# Fitting a minibinder to a helical face of a nucleotidyltransferase domain

A nonpolar patch surrounded by charges poses a double problem. A binder has to cover the exposed alanine, leucine and aromatic side chains while leaving the neighboring arginines and carboxylates either solvated or paired. Such a site lies on a helical face of our target, a polymerase beta nucleotidyltransferase domain-containing protein from Candidatus Gottesmanbacteria.

Target sequence: MDVDQYKQSIRDFFNIEPVEAVYLYGSEAIGTPNNQSDIDIAVLFRNGINPKRRFDLRLNYIGFFSRLLGRNDVEVIDLDAVSLALQYSAVGPRKILFEKKGGNRRTRFEAEVLSRYFDYRYYIRQNSLRGLSSMVKGF

Starting minibinder: QSAFSLAEFLALIQYFIDAIDDDASEELREIKESFKKLYDKVKDDGEPTPESEKELHDLLKKYRKILA

The predicted pose of the binder on its target:
Amino acid sequence: MDVDQYKQSIRDFFNIEPVEAVYLYGSEAIGTPNNQSDIDIAVLFRNGINPKRRFDLRLNYIGFFSRLLGRNDVEVIDLDAVSLALQYSAVGPRKILFEKKGGNRRTRFEAEVLSRYFDYRYYIRQNSLRGLSSMVKGF
Amino acid sequence: QSAFSLAEFLALIQYFIDAIDDDASEELREIKESFKKLYDKVKDDGEPTPESEKELHDLLKKYRKILA
Repeated sequence: MDVDQYKQSIRDFFNIEPVEAVYLYGSEAIGTPNNQSDIDIAVLFRNGINPKRRFDLRLNYIGFFSRLLGRNDVEVIDLDAVSLALQYSAVGPRKILFEKKGGNRRTRFEAEVLSRYFDYRYYIRQNSLRGLSSMVKGF
Repeated sequence: QSAFSLAEFLALIQYFIDAIDDDASEELREIKESFKKLYDKVKDDGEPTPESEKELHDLLKKYRKILA
């Protein structure tokens, strides 16, 4: 997807929304899409928006991107409502489609997710090493 | 055996190096330098170690506190 041709429309739409950042992630972001790939969009809402409102807004954003891109395979996730693993997928190899100026919420969110994901994998590794070490101590 | 490949580990550290601008606060620039030193150490070692994984863990906690 060539994000540059949609940049102004995305900015105009999201400037008045309670959104801190919008990401393109998944295969479209890393340049490996195939014919079966969805368009994967992630949204970081402003603090303090209740879950029901975020759900309604997410549905509106699916509609916006579907019309903008002329596609019916758009998925939009609410980064405050998904698993750590999915949060990491969205903030790792991604493109920023929109960011509200004047704040640091996006940077703090990404740092938190990457930090927690690293800790999660780190602790899993520590537990596996304890089990594996007891099995291989015969060398 | 590390939970992270060398490439994954270096890429993660590089993200945090790049996330901190050169004109950031002195506090942030100090942690940027700490990330750079860790990057170089791990690259020279040729693999992540339990020690370097703990060091990254500690640096990320410090970084999050500065951003708070």

All structures and binding outcomes here are computational predictions, not measurements.

The 68-residue binder meets the target with its N-terminal loop and helices 1 and 3. Its F4, F9, L12, L56 and L60 gather around target F118, while its E8, E53 and R64 form salt bridges with target R121, R125 and E112, respectively. Each design adds a few swaps to the running best, initially the starting sequence, and only a predicted improvement is carried forward.

## The polar rim and the residues beside it

Design 1, E53W+H57N, is predicted to impair binding. On helix 3 of the running best, E53 lies against target Y122 and pairs with R125, while H57 hydrogen-bonds to target D119. Tryptophan cannot replace the negative charge, and asparagine has a shorter reach than histidine. Either could matter, but the variant cannot be placed reliably on the target, so its contacts are unknown.

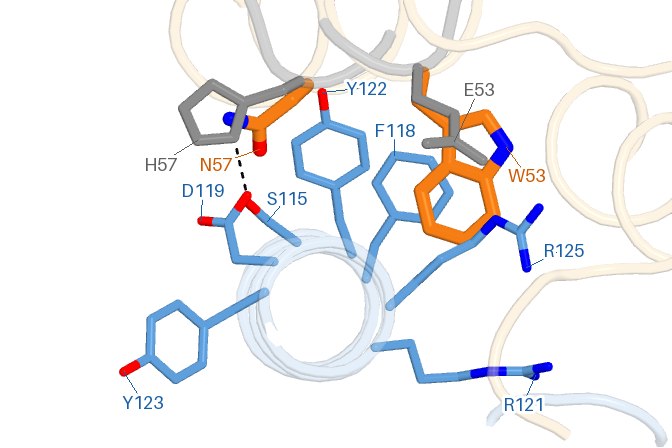
E53W+H57N near target D119, Y122 and R125, with old side chains in gray, new ones in orange and target residues in blue. In every panel, a dashed line is a polar contact in that particular model; a bond that most other predictions lack is treated as absent in the text.

Design 2, F9Q+P50V+Y63W, is predicted to be neutral. Before the swaps, F9 on helix 1 touches target F118, and on helix 3, P50 grazes target R125 and Y63 rests on target A111. Glutamine might be expected to suit F118 less well than phenylalanine does. However, the variant's position is uncertain, so the tie is weak evidence that these swaps are harmless.

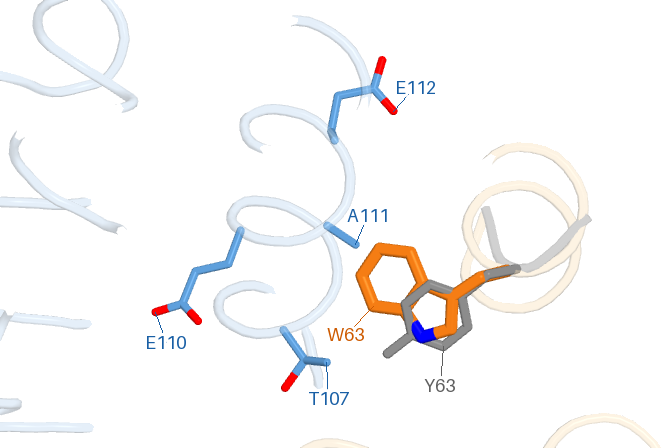
Y63W near target E110, A111 and E112, with the variant laid onto the earlier design's pose.

For design 3, E8K+H57R, the predicted effect is deleterious. E8 on helix 1 had paired with target R121, so lysine would put like charges together. Arginine could in principle pair with target D119, but it is much longer than the histidine it replaces. No dependable structure of the complex emerges to check either idea.

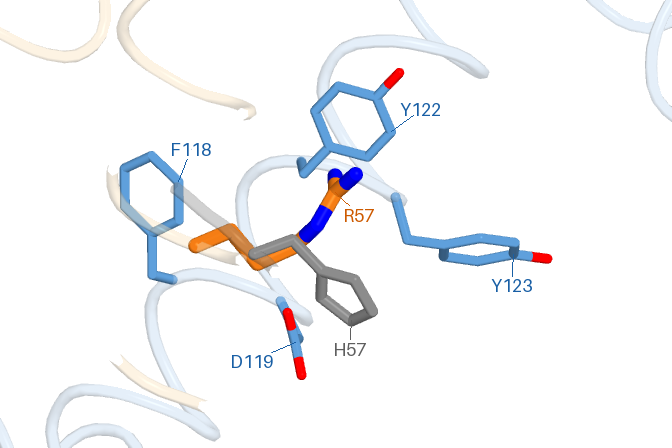
H57R beside target F118, D119, Y122 and Y123.

Design 4 makes L60M+R64Q on helix 3 and is predicted to leave binding about the same. Methionine covers target S115 and F118 just as leucine does. Glutamine gives up the salt bridge to target E112 but hydrogen-bonds to both E112 and S115, which may compensate. The starting sequence remains the running best.

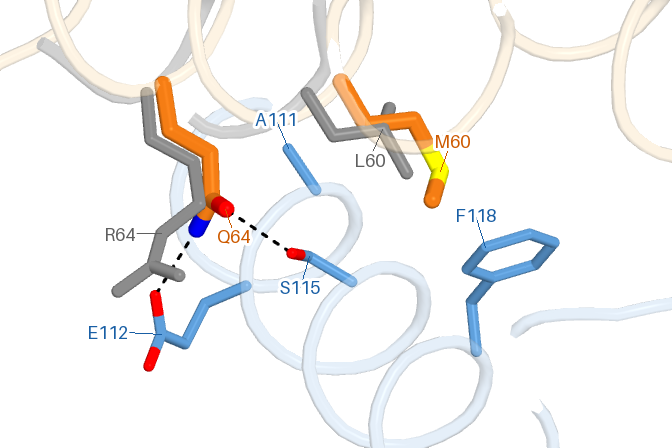
L60M+R64Q with target E112, S115 and F118.

## Helix 1 and the ends of the binder

Design 5, L12I+Y15F, is predicted to improve binding greatly. Both swaps lie on helix 1. Removing the tyrosine hydroxyl costs a hydrogen bond to target E110, yet the ring stays against E110 and L114 and now meets A111 too. I12 only brushes target Y88 and F118, whereas leucine sat against L114 and F118.

A hydrogen bond is not automatically an asset, since both partners must shed water to form it, and a plain phenyl ring may fit this spot better. That is an inference, because neither swap is tested alone. Both enter the running best.

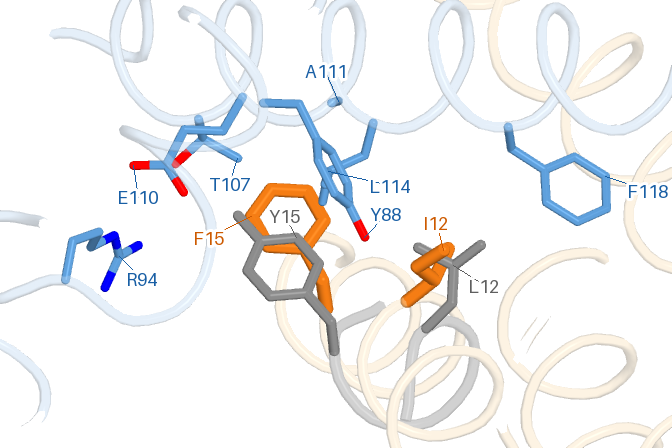
L12I+Y15F with target Y88, E110, A111, L114 and F118.

Design 6 adds S2P+K37R+L67M and is predicted to be strongly beneficial. At the end of helix 3, a faint contact between L67 and target R108 becomes a backbone hydrogen bond from M67. Loop position 2 skims target R125 before and after, and position 37 on helix 2 has no lasting contact in either form.

Proline may stiffen the loop and methionine may help seat the helix end, but the contacts explain little of so large a gain. All three swaps are carried forward.

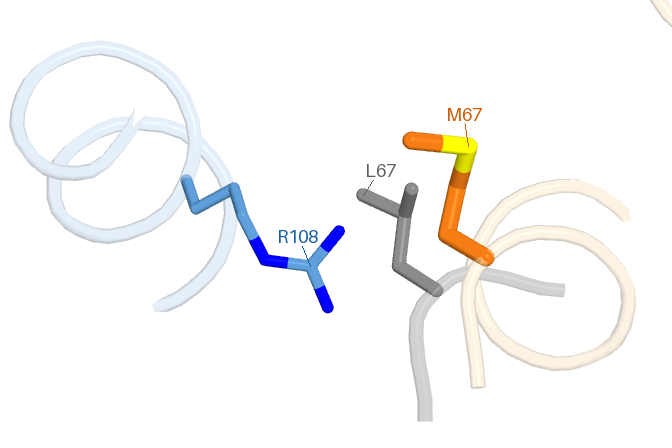
L67M beside target R108.

Design 7, A3W+F15R+L56I, is predicted to impair binding severely. In the running best, F15 lies across target T107, E110, A111 and L114. Arginine instead pairs with E110 and hydrogen-bonds to the backbone of target V91 and G92, close to the like charge of R94. In the loop, W3 trades alanine's contact with target R125 for Y117, Y120 and R121, while I56 on helix 3 stays on target F118.

The binder shifts, and its E8 and E53 lose their contacts with target Y88 and Y122, respectively. The new interactions apparently do not make up for the original fit.

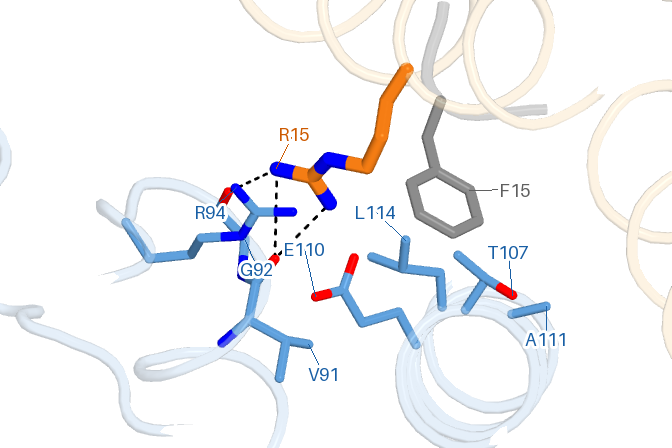
F15R among target V91, G92, R94, E110 and L114.

With A7S+A19L+D45A, design 8 is predicted to be neutral. Position 7 on helix 1 and position 45 on helix 2 make no persistent contact before or after. On helix 1, L19 adds a glancing touch of target A111 to the one alanine made with T107, while nearby F16 slips off target L114. The extra bulk seems to buy little, and the swaps are not kept.

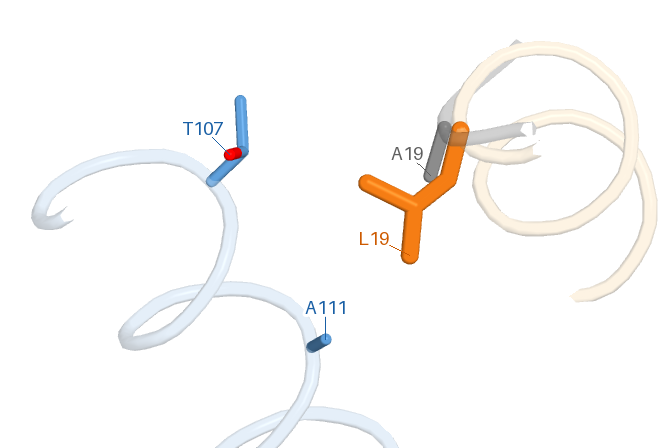
A19L near target T107 and A111.

## Helix 3 and the N-terminal loop

Design 9, E53I+L60A, is predicted to be strongly deleterious. Binder E53 normally lies along target Y122 and R125 and pairs with the arginine's charge, while L60 covers target F118. Isoleucine cannot form that salt bridge, and alanine is probably too short to reach the ring. Both losses are plausible causes, though the variant has no trustworthy placement.

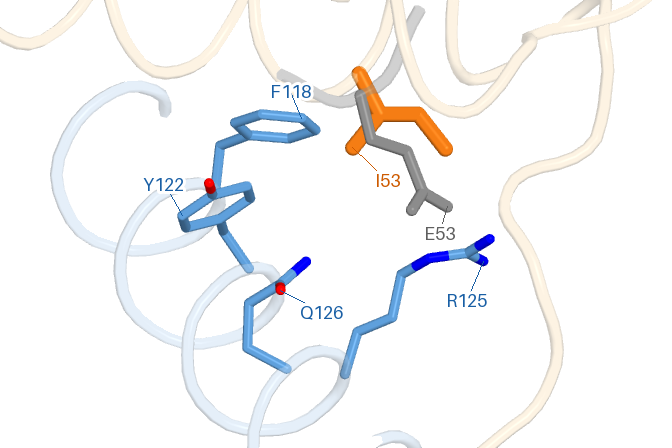
E53I with target F118, Y122, R125 and Q126.

Design 10 combines Q1P+L60M and is predicted to impair binding. Proline loses the backbone hydrogen bond from Q1 to target R125, and binder E53 no longer nestles against that arginine. M60 keeps target F118 and adds S115, and binder H57 also reaches F118. Since L60M was part of a neutral pair in design 4, suspicion falls on the proline, although the background sequence has changed since then.

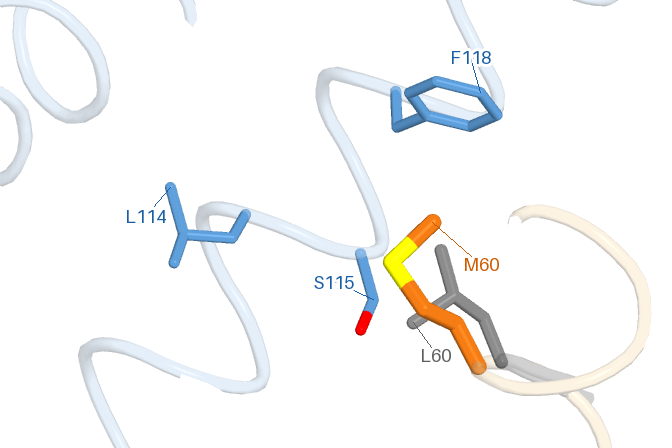
L60M against target L114, S115 and F118.

The prediction for design 11, Q1W+P50L, is neutral. Tryptophan preserves the backbone hydrogen bond to target R125 and leans on I124 and R125, while L50 makes fuller contact with target L129. More contact therefore need not mean better predicted binding. Together with design 10, this suggests that the backbone interaction at position 1 matters more than side-chain size.

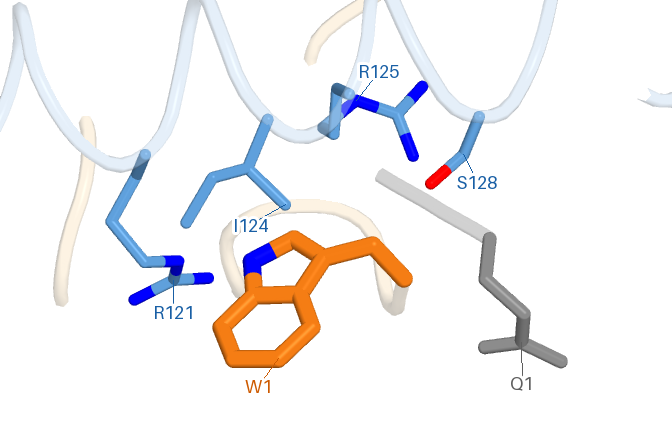
Q1W near target I124 and R125, with the old binder laid onto the new pose.

Design 12, L56M+I66L, is predicted to leave binding essentially unchanged. Methionine takes over leucine's contact with target F118, and position 66, also on helix 3, does not consistently engage the target with either side chain. One flexible nonpolar residue appears able to stand in for another at position 56. Design 6 remains the running best.

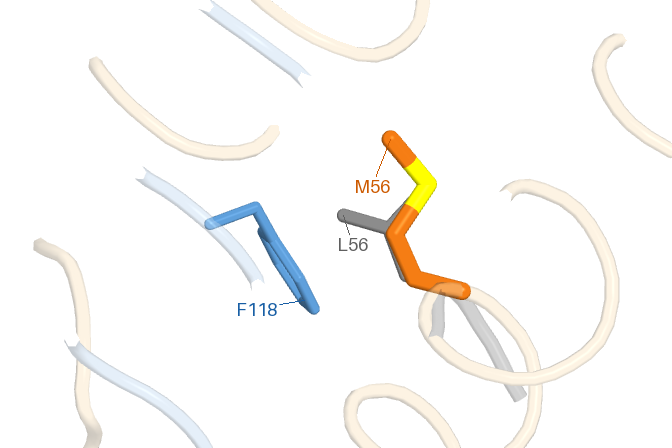
L56M beside target F118.

Design 13 carries F4H+L60F and is predicted to be neutral. In the loop, F4 touches target Y117, F118 and R121. Histidine loses Y117 but keeps the others and adds a hydrogen bond to R121. F60 retains target F118 and extends to S115. These positions seem to accommodate a more polar ring and a larger hydrophobe, respectively, although opposing effects could be canceling.

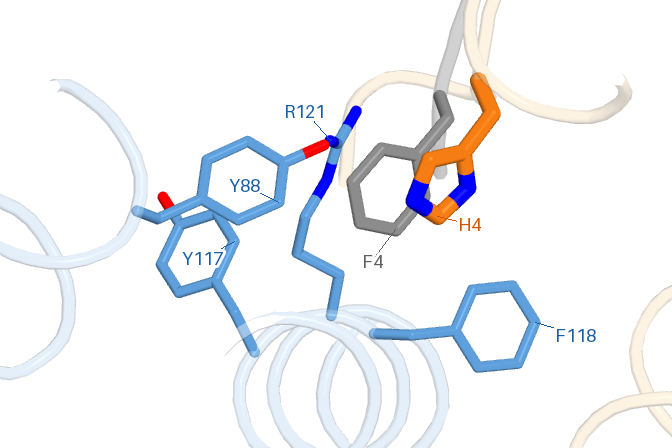
F4H with target Y88, Y117, F118 and R121.

## Around the target's aromatic patch

Design 14, F16E+E53Y, is predicted to impair binding sharply. F16 on helix 1 had covered target A111 and L114, where a carboxylate would have to shed water against nonpolar side chains. Meanwhile, tyrosine removes the charge that paired with target R125. The chemistry looks mismatched at both places, but the modeled complex is too uncertain to show what happens.

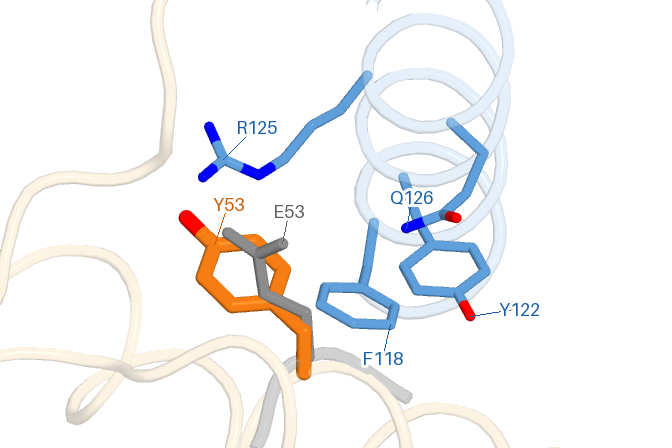
E53Y near target F118, Y122 and R125.

In design 15, F4L+E8N is predicted to be deleterious. Leucine holds on to target F118 and R121 but loses Y117. In the running best, E8 hydrogen-bonds to target Y88, which the shorter asparagine scarcely reaches. Histidine at position 4 also lost Y117 in a neutral design, so that loss alone is an unlikely explanation. The missing ring or the missing bond to Y88 may be responsible.

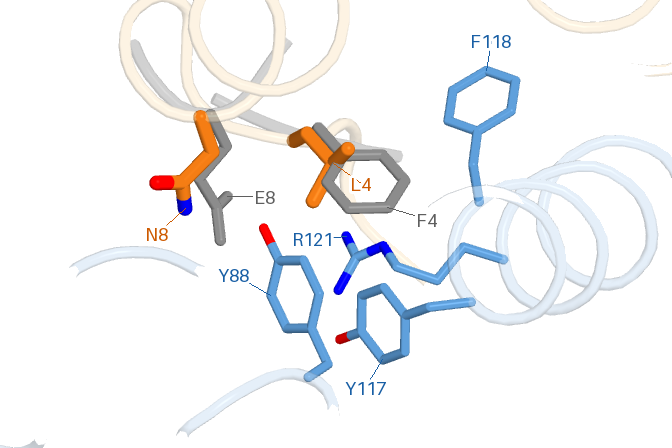
F4L+E8N with target Y88, Y117, F118 and R121.

Design 16, F9Y+E53A+L56I, is predicted to impair binding. Binder Y9 and I56 both maintain contact with target F118. A53 still touches target Y122 but loses both the packing and the salt bridge with R125. This is the clearest structural loss and fits the other designs that replace E53, though the added hydroxyl and altered branching beside F118 could contribute.

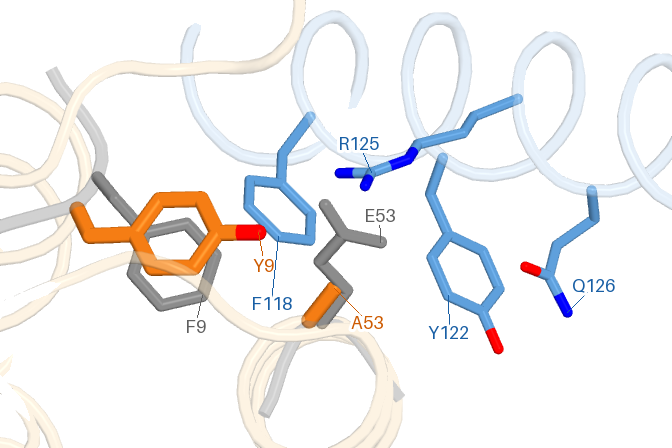
F9Y and E53A with target F118, Y122 and R125.

Design 17 introduces F9M+Y63A+R64K, and the predicted effect is deleterious. M9 falls away from target F118, and A63 loses tyrosine's light contact with target A111. In the running best, R64 lies over target S115 and pairs with D119, whereas lysine pairs with E112. A salt bridge survives, so thinner packing or the change of partner may account for the decline.

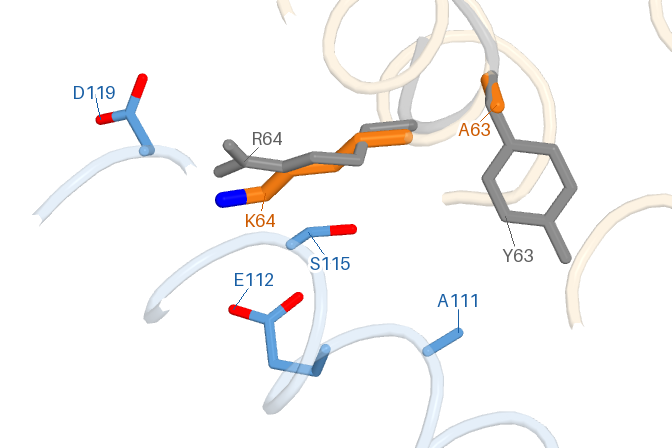
Y63A and R64K with target A111, E112, S115 and D119.

Design 18, E53A+L60E, is predicted to be highly deleterious. It removes the acid facing target R125 and puts one where leucine covered target F118. No reliable binding geometry is found. E53A also appears in design 16 with a smaller penalty, which hints that charge beside F118 is especially costly, although the accompanying swaps differ.

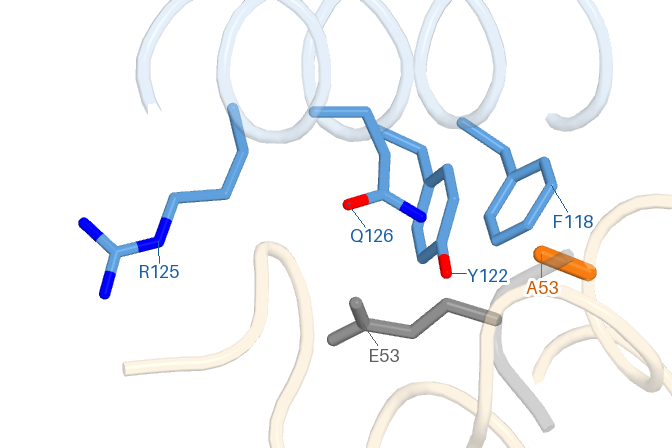
E53A beside target F118, Y122, R125 and Q126.

Design 19, A3D+H57T, is predicted to impair binding greatly. In the loop, D3 forms a salt bridge with target R121 in place of alanine's contact with R125. On helix 3, T57 meets target S115, whereas histidine lay against Y122. The binder moves: F4 leaves target R121 and reaches G92, F15 leaves target A111 and reaches R106, and E8 loses target Y88. As in design 7, a new salt bridge accompanies a displaced and apparently poorer fit.

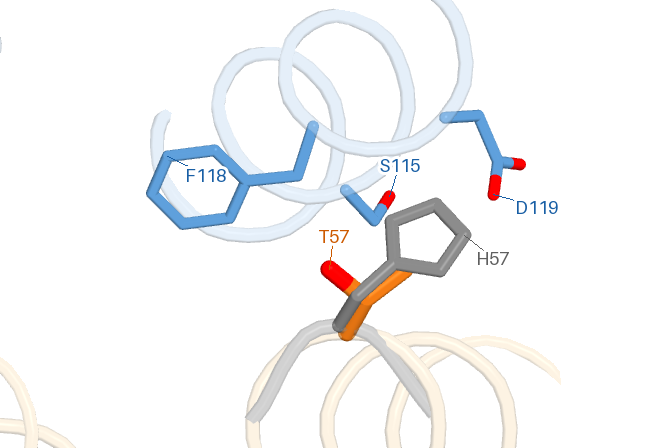
H57T near target S115, F118 and D119, with the old binder laid onto the new pose.

## The interface as a whole

The overall best is design 6, which carries S2P+L12I+Y15F+K37R+L67M. It is predicted to bind far better than the starting sequence, and its interface is modeled with confidence.

Final sequence: QPAFSLAEFLAIIQFFIDAIDDDASEELREIKESFKRLYDKVKDDGEPTPESEKELHDLLKKYRKIMA

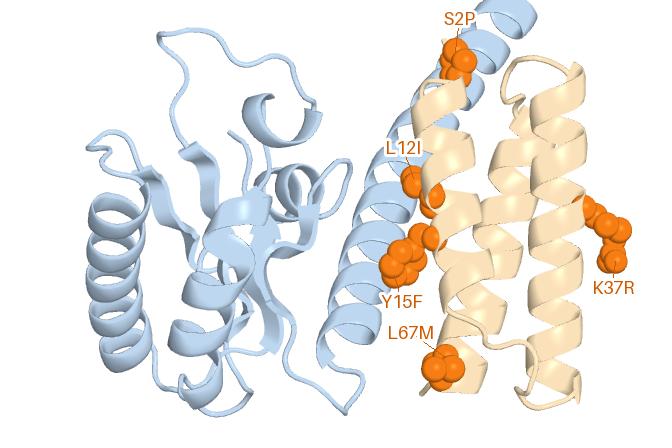
The final complex, with the target in pale blue, the binder in pale orange and side chains that differ from the start as orange spheres.

The predictions favor a nonpolar cover for target F118, supplied by binder F4, F9, L56 and L60. There is some latitude here: histidine at 4, methionine at 56, and methionine or phenylalanine at 60 all appear in neutral designs. Alongside, the favored binder lays the phenyl rings of F15 and F16 over target A111 and L114. F15 arrives together with I12, and P2, R37 and M67 arrive as another group, so each set is best kept intact.

At the rim, the predictions favor glutamate at 53 for target R125, glutamate at 8 for target Y88, and histidine at 57 against target Y122. Every design that replaces one of these fares worse, though always with other swaps present. Binder R64 pairs with target D119, a small alanine at 3 fits against target R125, and backbone hydrogen bonds from Q1 and M67 tie the binder's ends to target R125 and R108.

The predictions argue against charge at positions 15, 16 and 60, alanine at 60, proline at 1, and bulky or acidic residues at 3. Extra contacts at the edges offer little by themselves, and a new salt bridge is a poor trade when the binder moves out of register with the target's nonpolar patch.